# Antibody Fv substitutions against a DUF7848 domain-containing protein

## The starting interface

The starting design was an antibody Fv directed at a DUF7848 domain-containing protein from Streptomycetaceae. All structures and effects described here were computed, not measured, and may not reflect real binding. Numbering runs sequentially along each chain.

Target sequence: MSTRAIYRHVVHTIRHAPEGGITYEAFCVTGGCGAESGPHPEQEAAQDWALRHTGRTGHDLFRRVFTDHAEVTRAE

Starting design: VH: QVHLVQSGSELKKPGASVKVSCKASGYTFTDYVFKWVRQAPGQGLEWMGWINADTGETAYAQGFTGRFVFSLDTSVDTAFLEISSLKTEDTGIYYCATHKDYRRLRNPYSVYDREVWGRGTLVTVSS VL: QSVLTQPPSASGTPGQSVNISCSGSSSNIGENLVYWYQQLPGTAPKLLIYRNNERRSGVPDRFSGSKSDTSASLAISGLRSEDEADYYCATFGDDSPVFLFGGGTKLTVL

Predicted complex (target, then binder):
Amino acid sequence: MSTRAIYRHVVHTIRHAPEGGITYEAFCVTGGCGAESGPHPEQEAAQDWALRHTGRTGHDLFRRVFTDHAEVTRAE
Amino acid sequence: QVHLVQSGSELKKPGASVKVSCKASGYTFTDYVFKWVRQAPGQGLEWMGWINADTGETAYAQGFTGRFVFSLDTSVDTAFLEISSLKTEDTGIYYCATHKDYRRLRNPYSVYDREVWGRGTLVTVSS
Amino acid sequence: QSVLTQPPSASGTPGQSVNISCSGSSSNIGENLVYWYQQLPGTAPKLLIYRNNERRSGVPDRFSGSKSDTSASLAISGLRSEDEADYYCATFGDDSPVFLFGGGTKLTVL
């Protein structure tokens, strides 16, 4: 591991890569429930699933996962 | 690498009680949820509910809210199912199964891939 | 209400393909992920498929799951004699806590 080198940084930008879209998922984390929304391309679909799950079960805590891709572009 | 060892077969009379054990070995016991499943002779699977080994929280399927009790002994890494006031229709094989609590994993996608089952405990209730 | 219906039996010969269906409702299969379990004679059930179509590690790729609307299907291609077992679909239903097993399908390989 080198700690003495100083490199000139080239400016880069990072942004969401829209071609990959975003995947939205919800996981019920109540005790041992184990229910999941599965992957949805729209946030509202995963959210609606969680709201309906709460209405049926009373379970009210969810882990949400959002997955996208990022593109790094050199700012010349 | 979680392994579940269930207690041996039980022969009981109606009105008695039984306590089935499910001993876990592997990593941290309190990271897991334990599920219970009944299978009557020649019949399909009936999901009974779960107990969370960290919190002691339980949930029971309809039909199992009375005489069926899930419990834990964390000093010996064991989950228990107790059935009171046994009836002949309680005859069957009782399975425990486990997977990690979603709250205990950074990667939620592996939970069911790592689901583990005990080999079952036969409980026979006859006059 | 939340009943998962499977054919009680299915059969095929080695090398053939078979599909095992699982019919439910909008509130169970329609909204929730489907799981498939295999129970070999005299053994505990084991999970084959989760999240509709994800194979558990070690499950051969000749097992596949699919879901459409309120129904699910387990497809087994290249049947082998060791595939002879009971197969259960499962999903989440209306009541808490609710994991539901289908009635099971006995697969015979001739």
């Amino acid at each position: 591991m080198s700690t003495r080198a100083i490199y000139r940084h080239v400016v880069h930008t990072i942004r969401h890569a829209p071609e990959g879209g975003i995947t939205y998922e919800a996981f019920c984390v109540t005790g041992g429930c184990g229910a999941e929304s599965g992957p949805h391309p729209e946030q509202e679909a995963a959210q609606d699933w969680a709201l309906r799950h709460t209405g049926r079960t009373g379970h009210d805590l969810f882990r949400r996962v959002f997955t996208d891709h990022a593109e790094v572009t050199r700012a010349e | 690498q979680v392994h579940l060892v269930q207690s041996g077969s039980e022969l009981k009379k109606p009105g008695a009680s039984v306590k089935v054990s499910c001993k876990a070995s592997g990593y941290t016991f309190t990271d897991y949820v334990f599920k219970w499943v009944r299978q009557a002779p020649g019949q399909g699977l009936e999901w009974m509910g779960w107990i969370n080994a960290d919190t002691g929280e339980t949930a029971y399927a309809q039909g199992f809210t009375g005489r069926f009790v899930f419990s834990l002994d964390t000093s010996v890494d064991t989950a228990f199912l107790e059935i009171s006031s046994l009836k002949t229709e309680d005859t069957g094989i009782y399975y425990c199964a486990t997977h990690k609590d979603y709250r205990r994993l950074r990667n939620p996608y592996s939970v069911y891939d790592r689901e583990v089952w005990g080999r079952g405990t036969l409980v026979t209730v006859s006059s | 209400q939340s009943v998962l219906t499977q054919p009680p039996s299915a059969s095929g010969t080695p090398g053939q393909s078979v599909n095992i269906s699982c019919s439910g409702s909008s509130s169970n299969i329609g909204e929730n992920l489907v799981y498939w379990y295999q129970q070999l004679p005299g053994t505990a059930p084991k999970l084959l498929i989760y999240r509709n179509n994800e194979r558990r590690s070690g499950v051969p790729d000749r097992f596949s799951g699919s879901k459409s609307d309120t129904s699910a299907s387990l497809a087994i291609s290249g049947l082998r004699s060791e595939d002879e077992a009971d197969y259960y679909c499962a999903t989440f239903g209306d009541d808490s806590p609710v994991f539901l097993f289908g009635g099971g399908t006995k697969l015979t390989v001739l």

The Fv sat over the target loop from V29 to P39. Heavy-chain CDR-H1 and CDR-H2 met target T30 to G32, while CDR-H3 reached the strand residues E25, F27 and R63. The light chain covered the far part of the loop and a target helix bearing W49, R52 and R56.

## The central loop and flanking helix

The first candidate combined heavy-chain Y102R with light-chain E31D and D95G. Y102 had lain against target F27, G34 and E36, hydrogen-bonding to E36 and R63. E31 had formed salt bridges with target R52 and R56, and D95 had no stable contact. Predicted binding was judged better than that of the start, and all three substitutions entered the running best. R102 formed a salt bridge with target E36 and bonded to the G34 backbone, while D31 kept both salt bridges and packed against R56. Added charge pairing may have helped, although no substitution was tested alone.

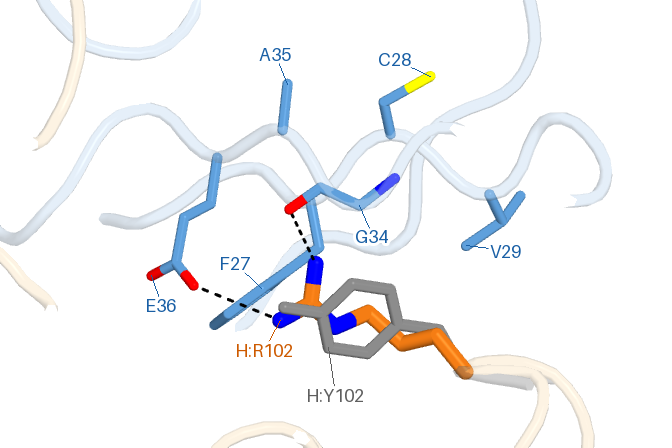
Heavy-chain Y102R near target F27, G34 and E36, with the old side chain in gray, the new one in orange and target residues in blue. Throughout, dashed lines are the polar contacts of just the one model drawn; the text goes by what most predictions agree on, which may be fewer bonds.

The next candidate carried heavy-chain V33A with light-chain D94F and V98P. V33 had rested on target G32, D94 had grazed R56, and V98 had grazed C33 and H59. The combination amounted to a large loss in predicted binding. The complex could not be modelled reliably, so contacts offered no explanation.

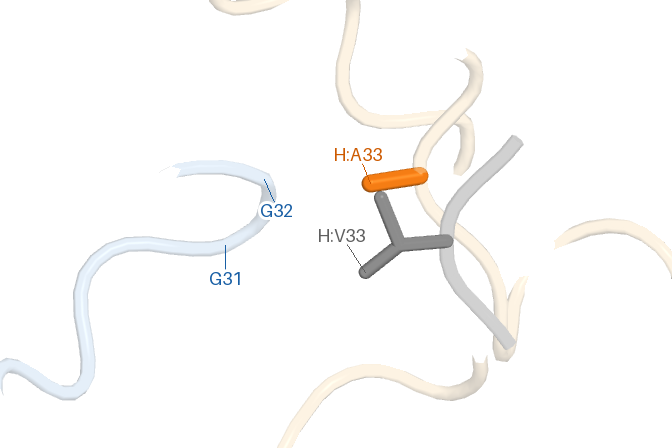
Heavy-chain V33A near target G31 and G32.

Light-chain D31I and F92N replaced the aspartate paired with target R52 and R56 and the ring covering target C33, G34 and A35. Modelled binding moved downward relative to the running best. I31 still touched target W49 and R52 but could form no salt bridges, and N92 reached only A35. The lost charge, the reduced loop coverage or both probably accounted for the decline.

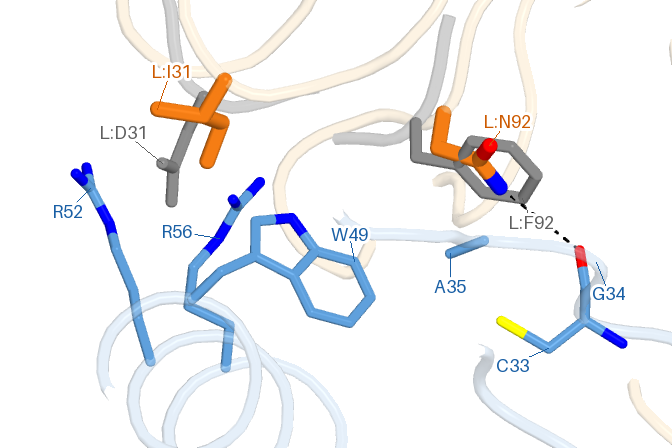
Light-chain D31I and F92N with target C33 to A35, W49, R52 and R56.

Heavy-chain P108V was introduced with light-chain S27Q and N32L. P108 had packed against target F27 and R63, whereas S27 lay at the fringe of R56, and N32 at the fringe of W49 and R56. The predicted outcome was a steep decline, with no dependable placement of the Fv. Proline restricts the backbone and may have held CDR-H3 in shape, but the cause remained unresolved.

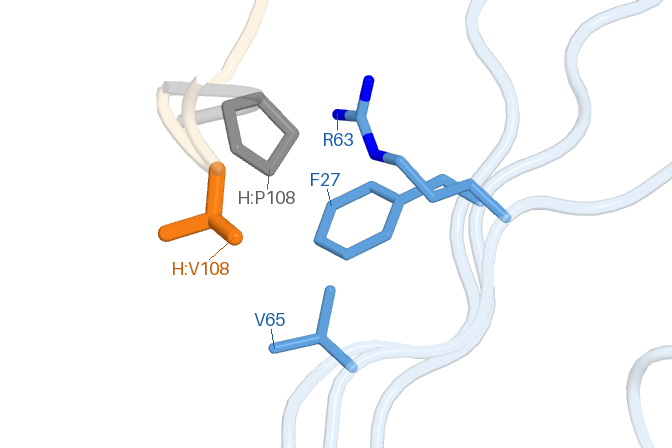
Heavy-chain P108V beside target F27, R63 and V65.

Heavy-chain Y112V and light-chain N32G shortened two side chains, the first hydrogen-bonded to the target G34 backbone and the second just reaching W49 and R56. Predicted affinity fell. Neither new residue held a stable contact, and heavy-chain N52 lost its bond to target G31. Heavy-chain R102 gained bonds to the target C28 and A35 backbones, which apparently did not offset the sparser contact.

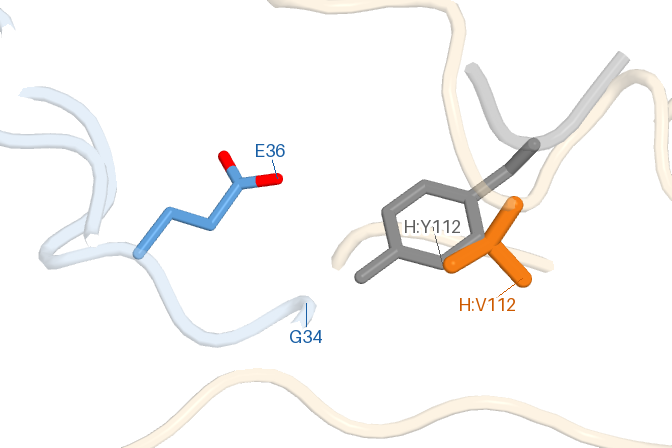
Heavy-chain Y112V near target G34 and E36.

Heavy-chain R102W and R106N were combined with light-chain D31M. R102 had paired with target E36, R106 had bonded through its backbone to R63, and D31 had paired with R52 and R56. Against the running best, predicted binding was judged far worse. No credible complex emerged, though removing charged partners for both the acidic loop residue and the basic helix was a plausible cause.

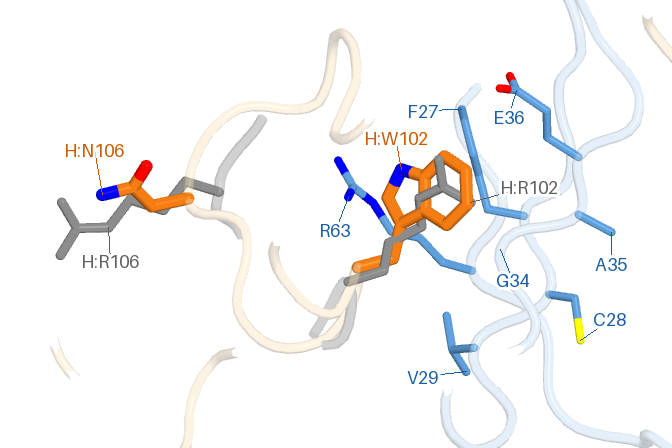
Heavy-chain R102W and R106N with target F27, G34, E36 and R63.

Light-chain D31Y, Y35K and F92R altered the partner of target R52 and R56, a marginal contact with G34 and E36, and the ring over C33 to A35, respectively. The set represented a loss for predicted binding. Y31 lay against target W49 and R52, K35 had no lasting contact, and R92 bonded to the C33 backbone but packed only against A35. Light-chain D94 took over the salt bridges, yet heavy-chain N52, R102 and R103 each lost a bond to the target loop, suggesting a poorer fit there.

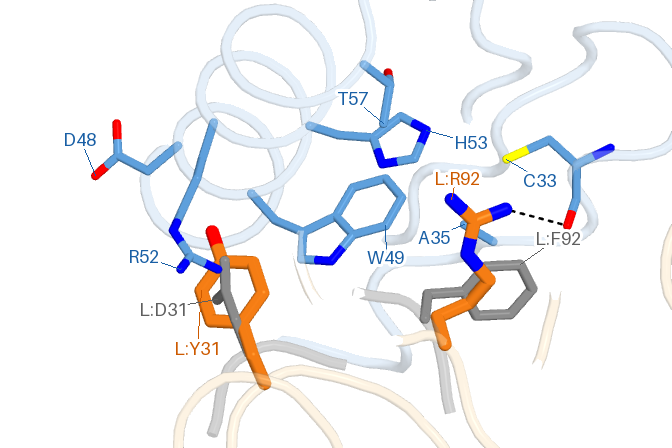
Light-chain D31Y and F92R with target C33, A35, W49 and R52.

Heavy-chain V33T and R102F changed the valine on target G32 and the arginine paired with E36. Computed binding moved neither clearly up nor down, and the running best was retained. T33 added a hydrogen bond to the target G32 backbone, while F102 packed against F27, G34 and E36 and bonded through its backbone to R63. The salt bridge therefore appeared dispensable, at least with an aromatic ring in its place and T33 alongside.

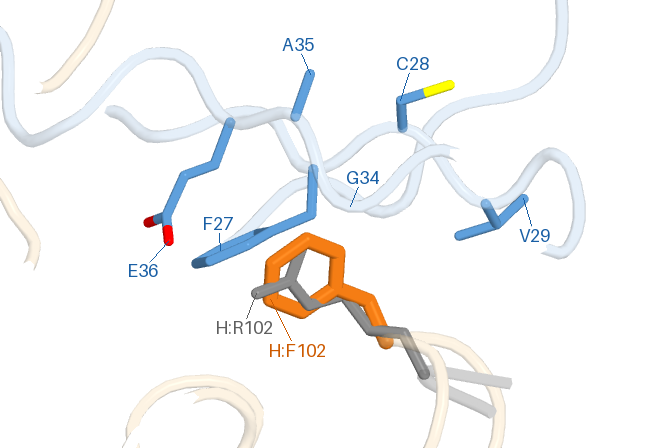
Heavy-chain R102F with target F27, G34 and E36.

## The strands and loop margins

Heavy-chain L105Y was paired with light-chain L33V. L105 had made a backbone hydrogen bond to target R63, and L33 had spanned target E36 and G38. The predicted result was a decline. Y105 kept its bond, but neighboring R106 lost its own to R63, and the shorter V33 no longer reached G38. Either loss may have outweighed a new bond from heavy-chain W50 to target G32.

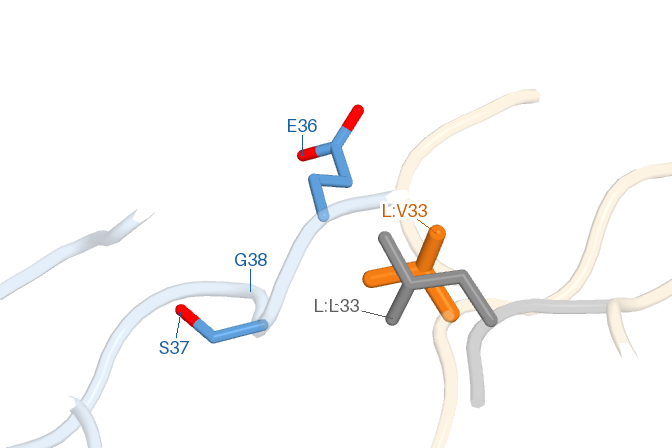
Light-chain L33V beside target E36, S37 and G38.

The Fv was next modified through heavy-chain W50H and light-chain D31Y. W50 had covered target G31 and G32, and D31 had bridged to R52 and R56. Expected affinity fell sharply. H50 bonded to the target G32 backbone but no longer covered G31, while Y31 exchanged its salt bridges for packing on W49 and R52, with light-chain D94 picking up R56. Glycines leave the backbone exposed to a broad ring, so the smaller histidine may have compounded the lost charge.

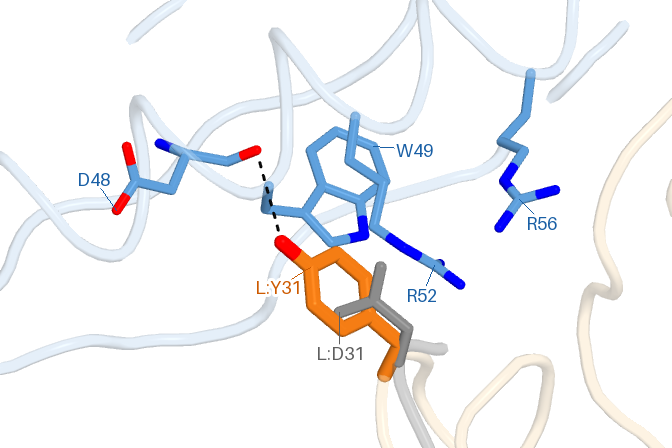
Light-chain D31Y with target D48, W49, R52 and R56.

## CDR-L3 and CDR-H3

Light-chain D94F and P97A replaced an aspartate that only brushed target R56 and a proline with no stable contact. Predicted binding was judged better, and both were carried into the running best. F94 packed against target R56, and light-chain G95 gained a backbone-to-backbone hydrogen bond with it. A97 remained out of contact, while heavy-chain W50 and N52 added packing on target T30 and G31. Aromatic rings pack well against arginine, although proline removal could also have let CDR-L3 settle.

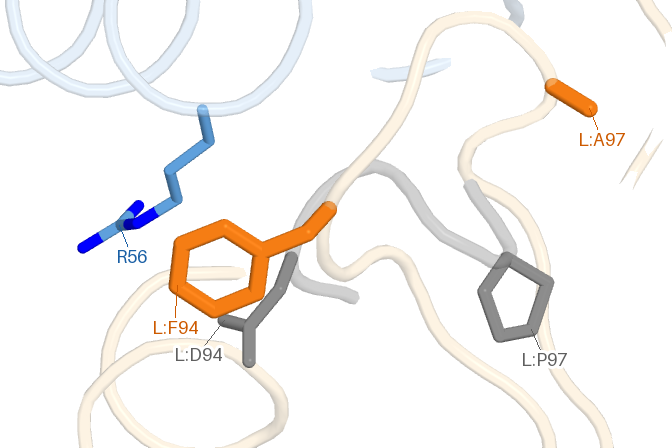
Light-chain D94F and P97A near target R56.

Heavy-chain R102H, Y109P and Y112F followed. R102 had bonded to target G34, A35 and E36, Y109 had bonded to E25 and lain against F27, and Y112 had skimmed G34. Together they were a loss for modelled binding. H102 kept its packing and bonded to the target C28 backbone but lacked the salt bridge, P109 lost contact, and F112 stayed marginal. Heavy-chain L105 and R106 released target R63, and P108 left F27, suggesting that CDR-H3 had loosened from the strands.

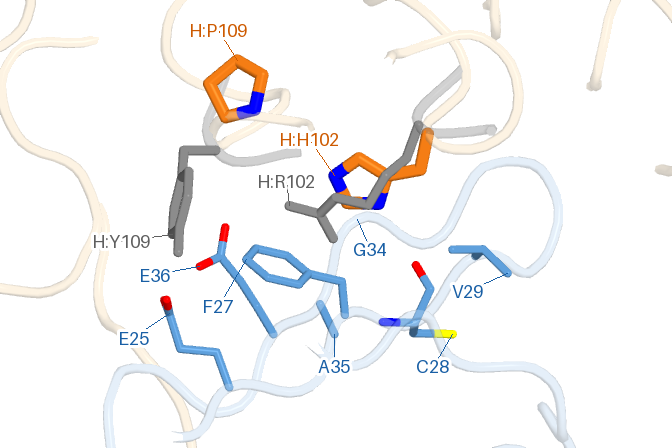
Heavy-chain R102H and Y109P with target E25, F27, G34 and E36.

Heavy-chain R114K accompanied light-chain S96P and V98P. R114 had no persistent contact, S96 had bonded through its backbone to target H59, and V98 had touched T57 and H59. Predicted binding moved upward, and this candidate became the running best. P96 preserved the bond, P98 extended its packing to target C33, and K114 stayed out of contact. The prolines may have stiffened CDR-L3 in a suitable shape. Since V98P and D94F had both appeared in the second candidate, their effects seemed to depend on the accompanying residues.

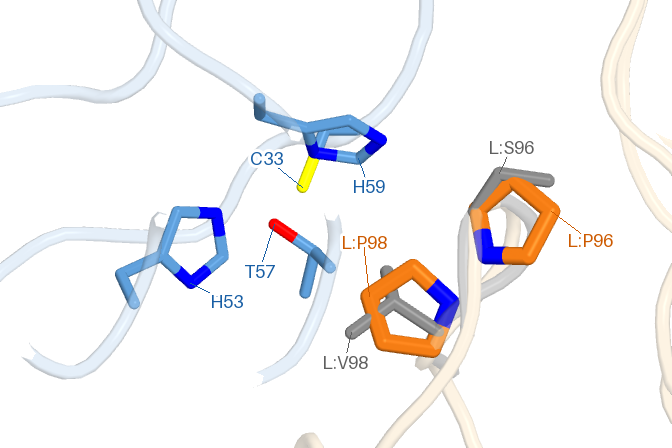
Light-chain V98P and S96P with target C33, H53, T57 and H59.

Heavy-chain R102N was combined with light-chain F92W and G95Q. R102 had packed against target F27, V29 and G34 and paired with E36, F92 had covered C33 to A35, and G95 had bonded to the R56 backbone. The computed outcome was a large decline. N102 bonded to target C28 and R63 but lost F27, G34 and E36, and heavy-chain R106 released R63. W92 traded packing on target C33 for a hydrogen bond, and Q95 kept its bond. Asparagine was possibly too short for a site that accepted arginine or phenylalanine.

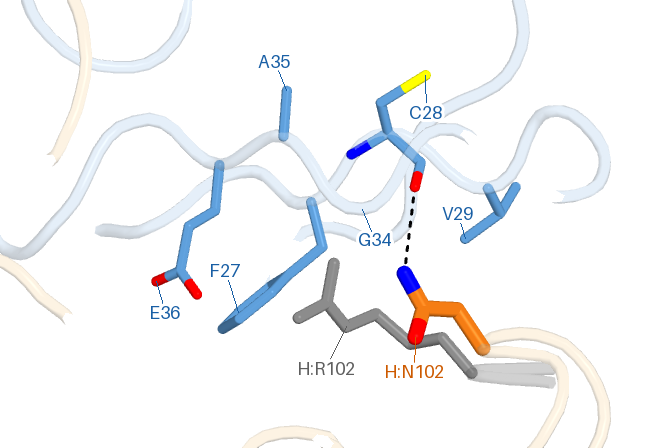
Heavy-chain R102N with target F27, C28, V29, G34 and E36.

## The heavy-chain periphery

Heavy-chain Y32Q, Y112F and D113E affected residues with little direct involvement, only Y112 reaching the target, faintly, at G34. Predicted affinity held about steady, leaving the running best in place. F112 packed against target G34, Q32 and E113 made no stable contact, and heavy-chain R103 lost its bond to target V29. The tyrosine hydroxyl at 112 seemed unnecessary.

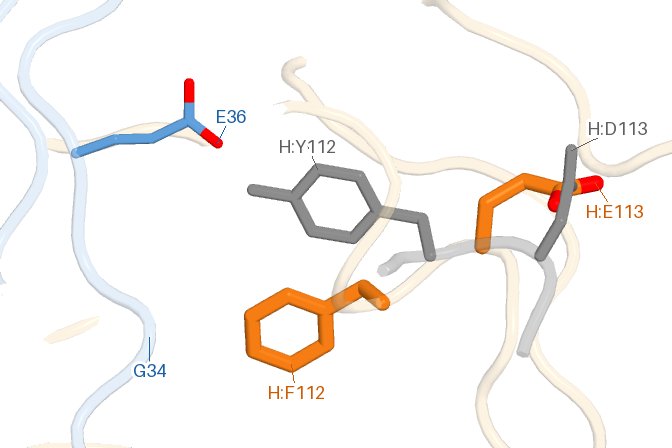
Heavy-chain Y112F and D113E near target G34 and E36.

Heavy-chain V33A and Y112F altered the valine resting on target G32 and the tyrosine at the edge of G34. Predicted binding was judged equivalent to the running best, which was kept. A33 only grazed target G31 and G32, while F112 again packed against G34. The two changes were probably minor or offset each other.

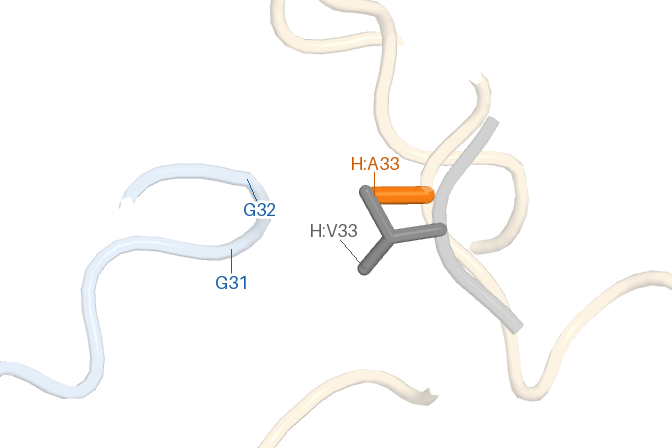
Heavy-chain V33A beside target G31 and G32.

Heavy-chain V33A and Y112F, at those same contacts with target G32 and G34, were then joined by D113E, at a position without stable contact. This amounted to no appreciable change in predicted binding, and it was not adopted. The contacts matched those of the preceding candidate, suggesting that the longer acid at 113 mattered little.

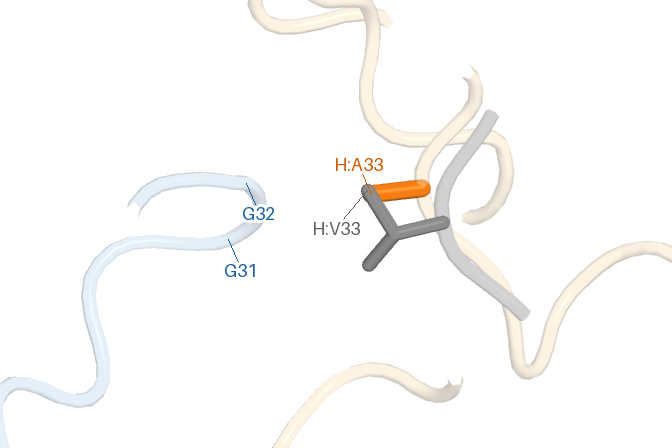
Heavy-chain V33A adjacent to target G31 and G32.

## The resulting interface

The best design overall carried heavy-chain Y102R and R114K with light-chain E31D, D94F, D95G, S96P, P97A and V98P. Its predicted binding was far better than that of the start, and its interface was modelled with confidence.

Final design: VH: QVHLVQSGSELKKPGASVKVSCKASGYTFTDYVFKWVRQAPGQGLEWMGWINADTGETAYAQGFTGRFVFSLDTSVDTAFLEISSLKTEDTGIYYCATHKDRRRLRNPYSVYDKEVWGRGTLVTVSS VL: QSVLTQPPSASGTPGQSVNISCSGSSSNIGDNLVYWYQQLPGTAPKLLIYRNNERRSGVPDRFSGSKSDTSASLAISGLRSEDEADYYCATFGFGPAPFLFGGGTKLTVL

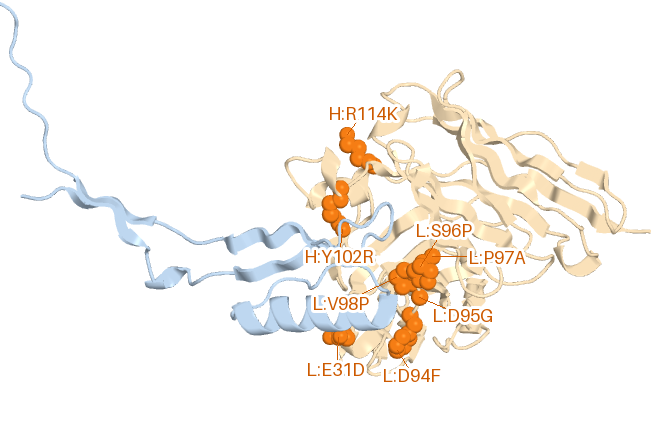
The whole final complex, with the target in pale blue, the Fv in pale orange and side chains differing from the start as orange spheres.

Substitutions were tested in groups, so individual preferences remained inferences. On the target's glycine-rich loop, the predictions favored tryptophan at heavy-chain 50, phenylalanine at light-chain 92 and leucine at light-chain 33. Heavy-chain 102 suited arginine or phenylalanine, each able to span target F27, G34 and E36. Along the strands, they favored keeping heavy-chain P108, Y109 and the backbone bonds from L105 and R106 to target R63. Light-chain R51, paired with target E25 and E36, was never varied.

At the basic helix, the predictions favored aspartate at light-chain 31, phenylalanine at 94 against target R56, and a CDR-L3 with G95, P96, A97 and P98 running toward target T57 and H59. Heavy-chain 33 and 113 tolerated modest changes, and 112 accepted either tyrosine or phenylalanine. The predictions argued against uncharged residues at light-chain 31, replacing light-chain F92, shrinking the rings over the glycine-rich loop, and loosening CDR-H3 from the strands.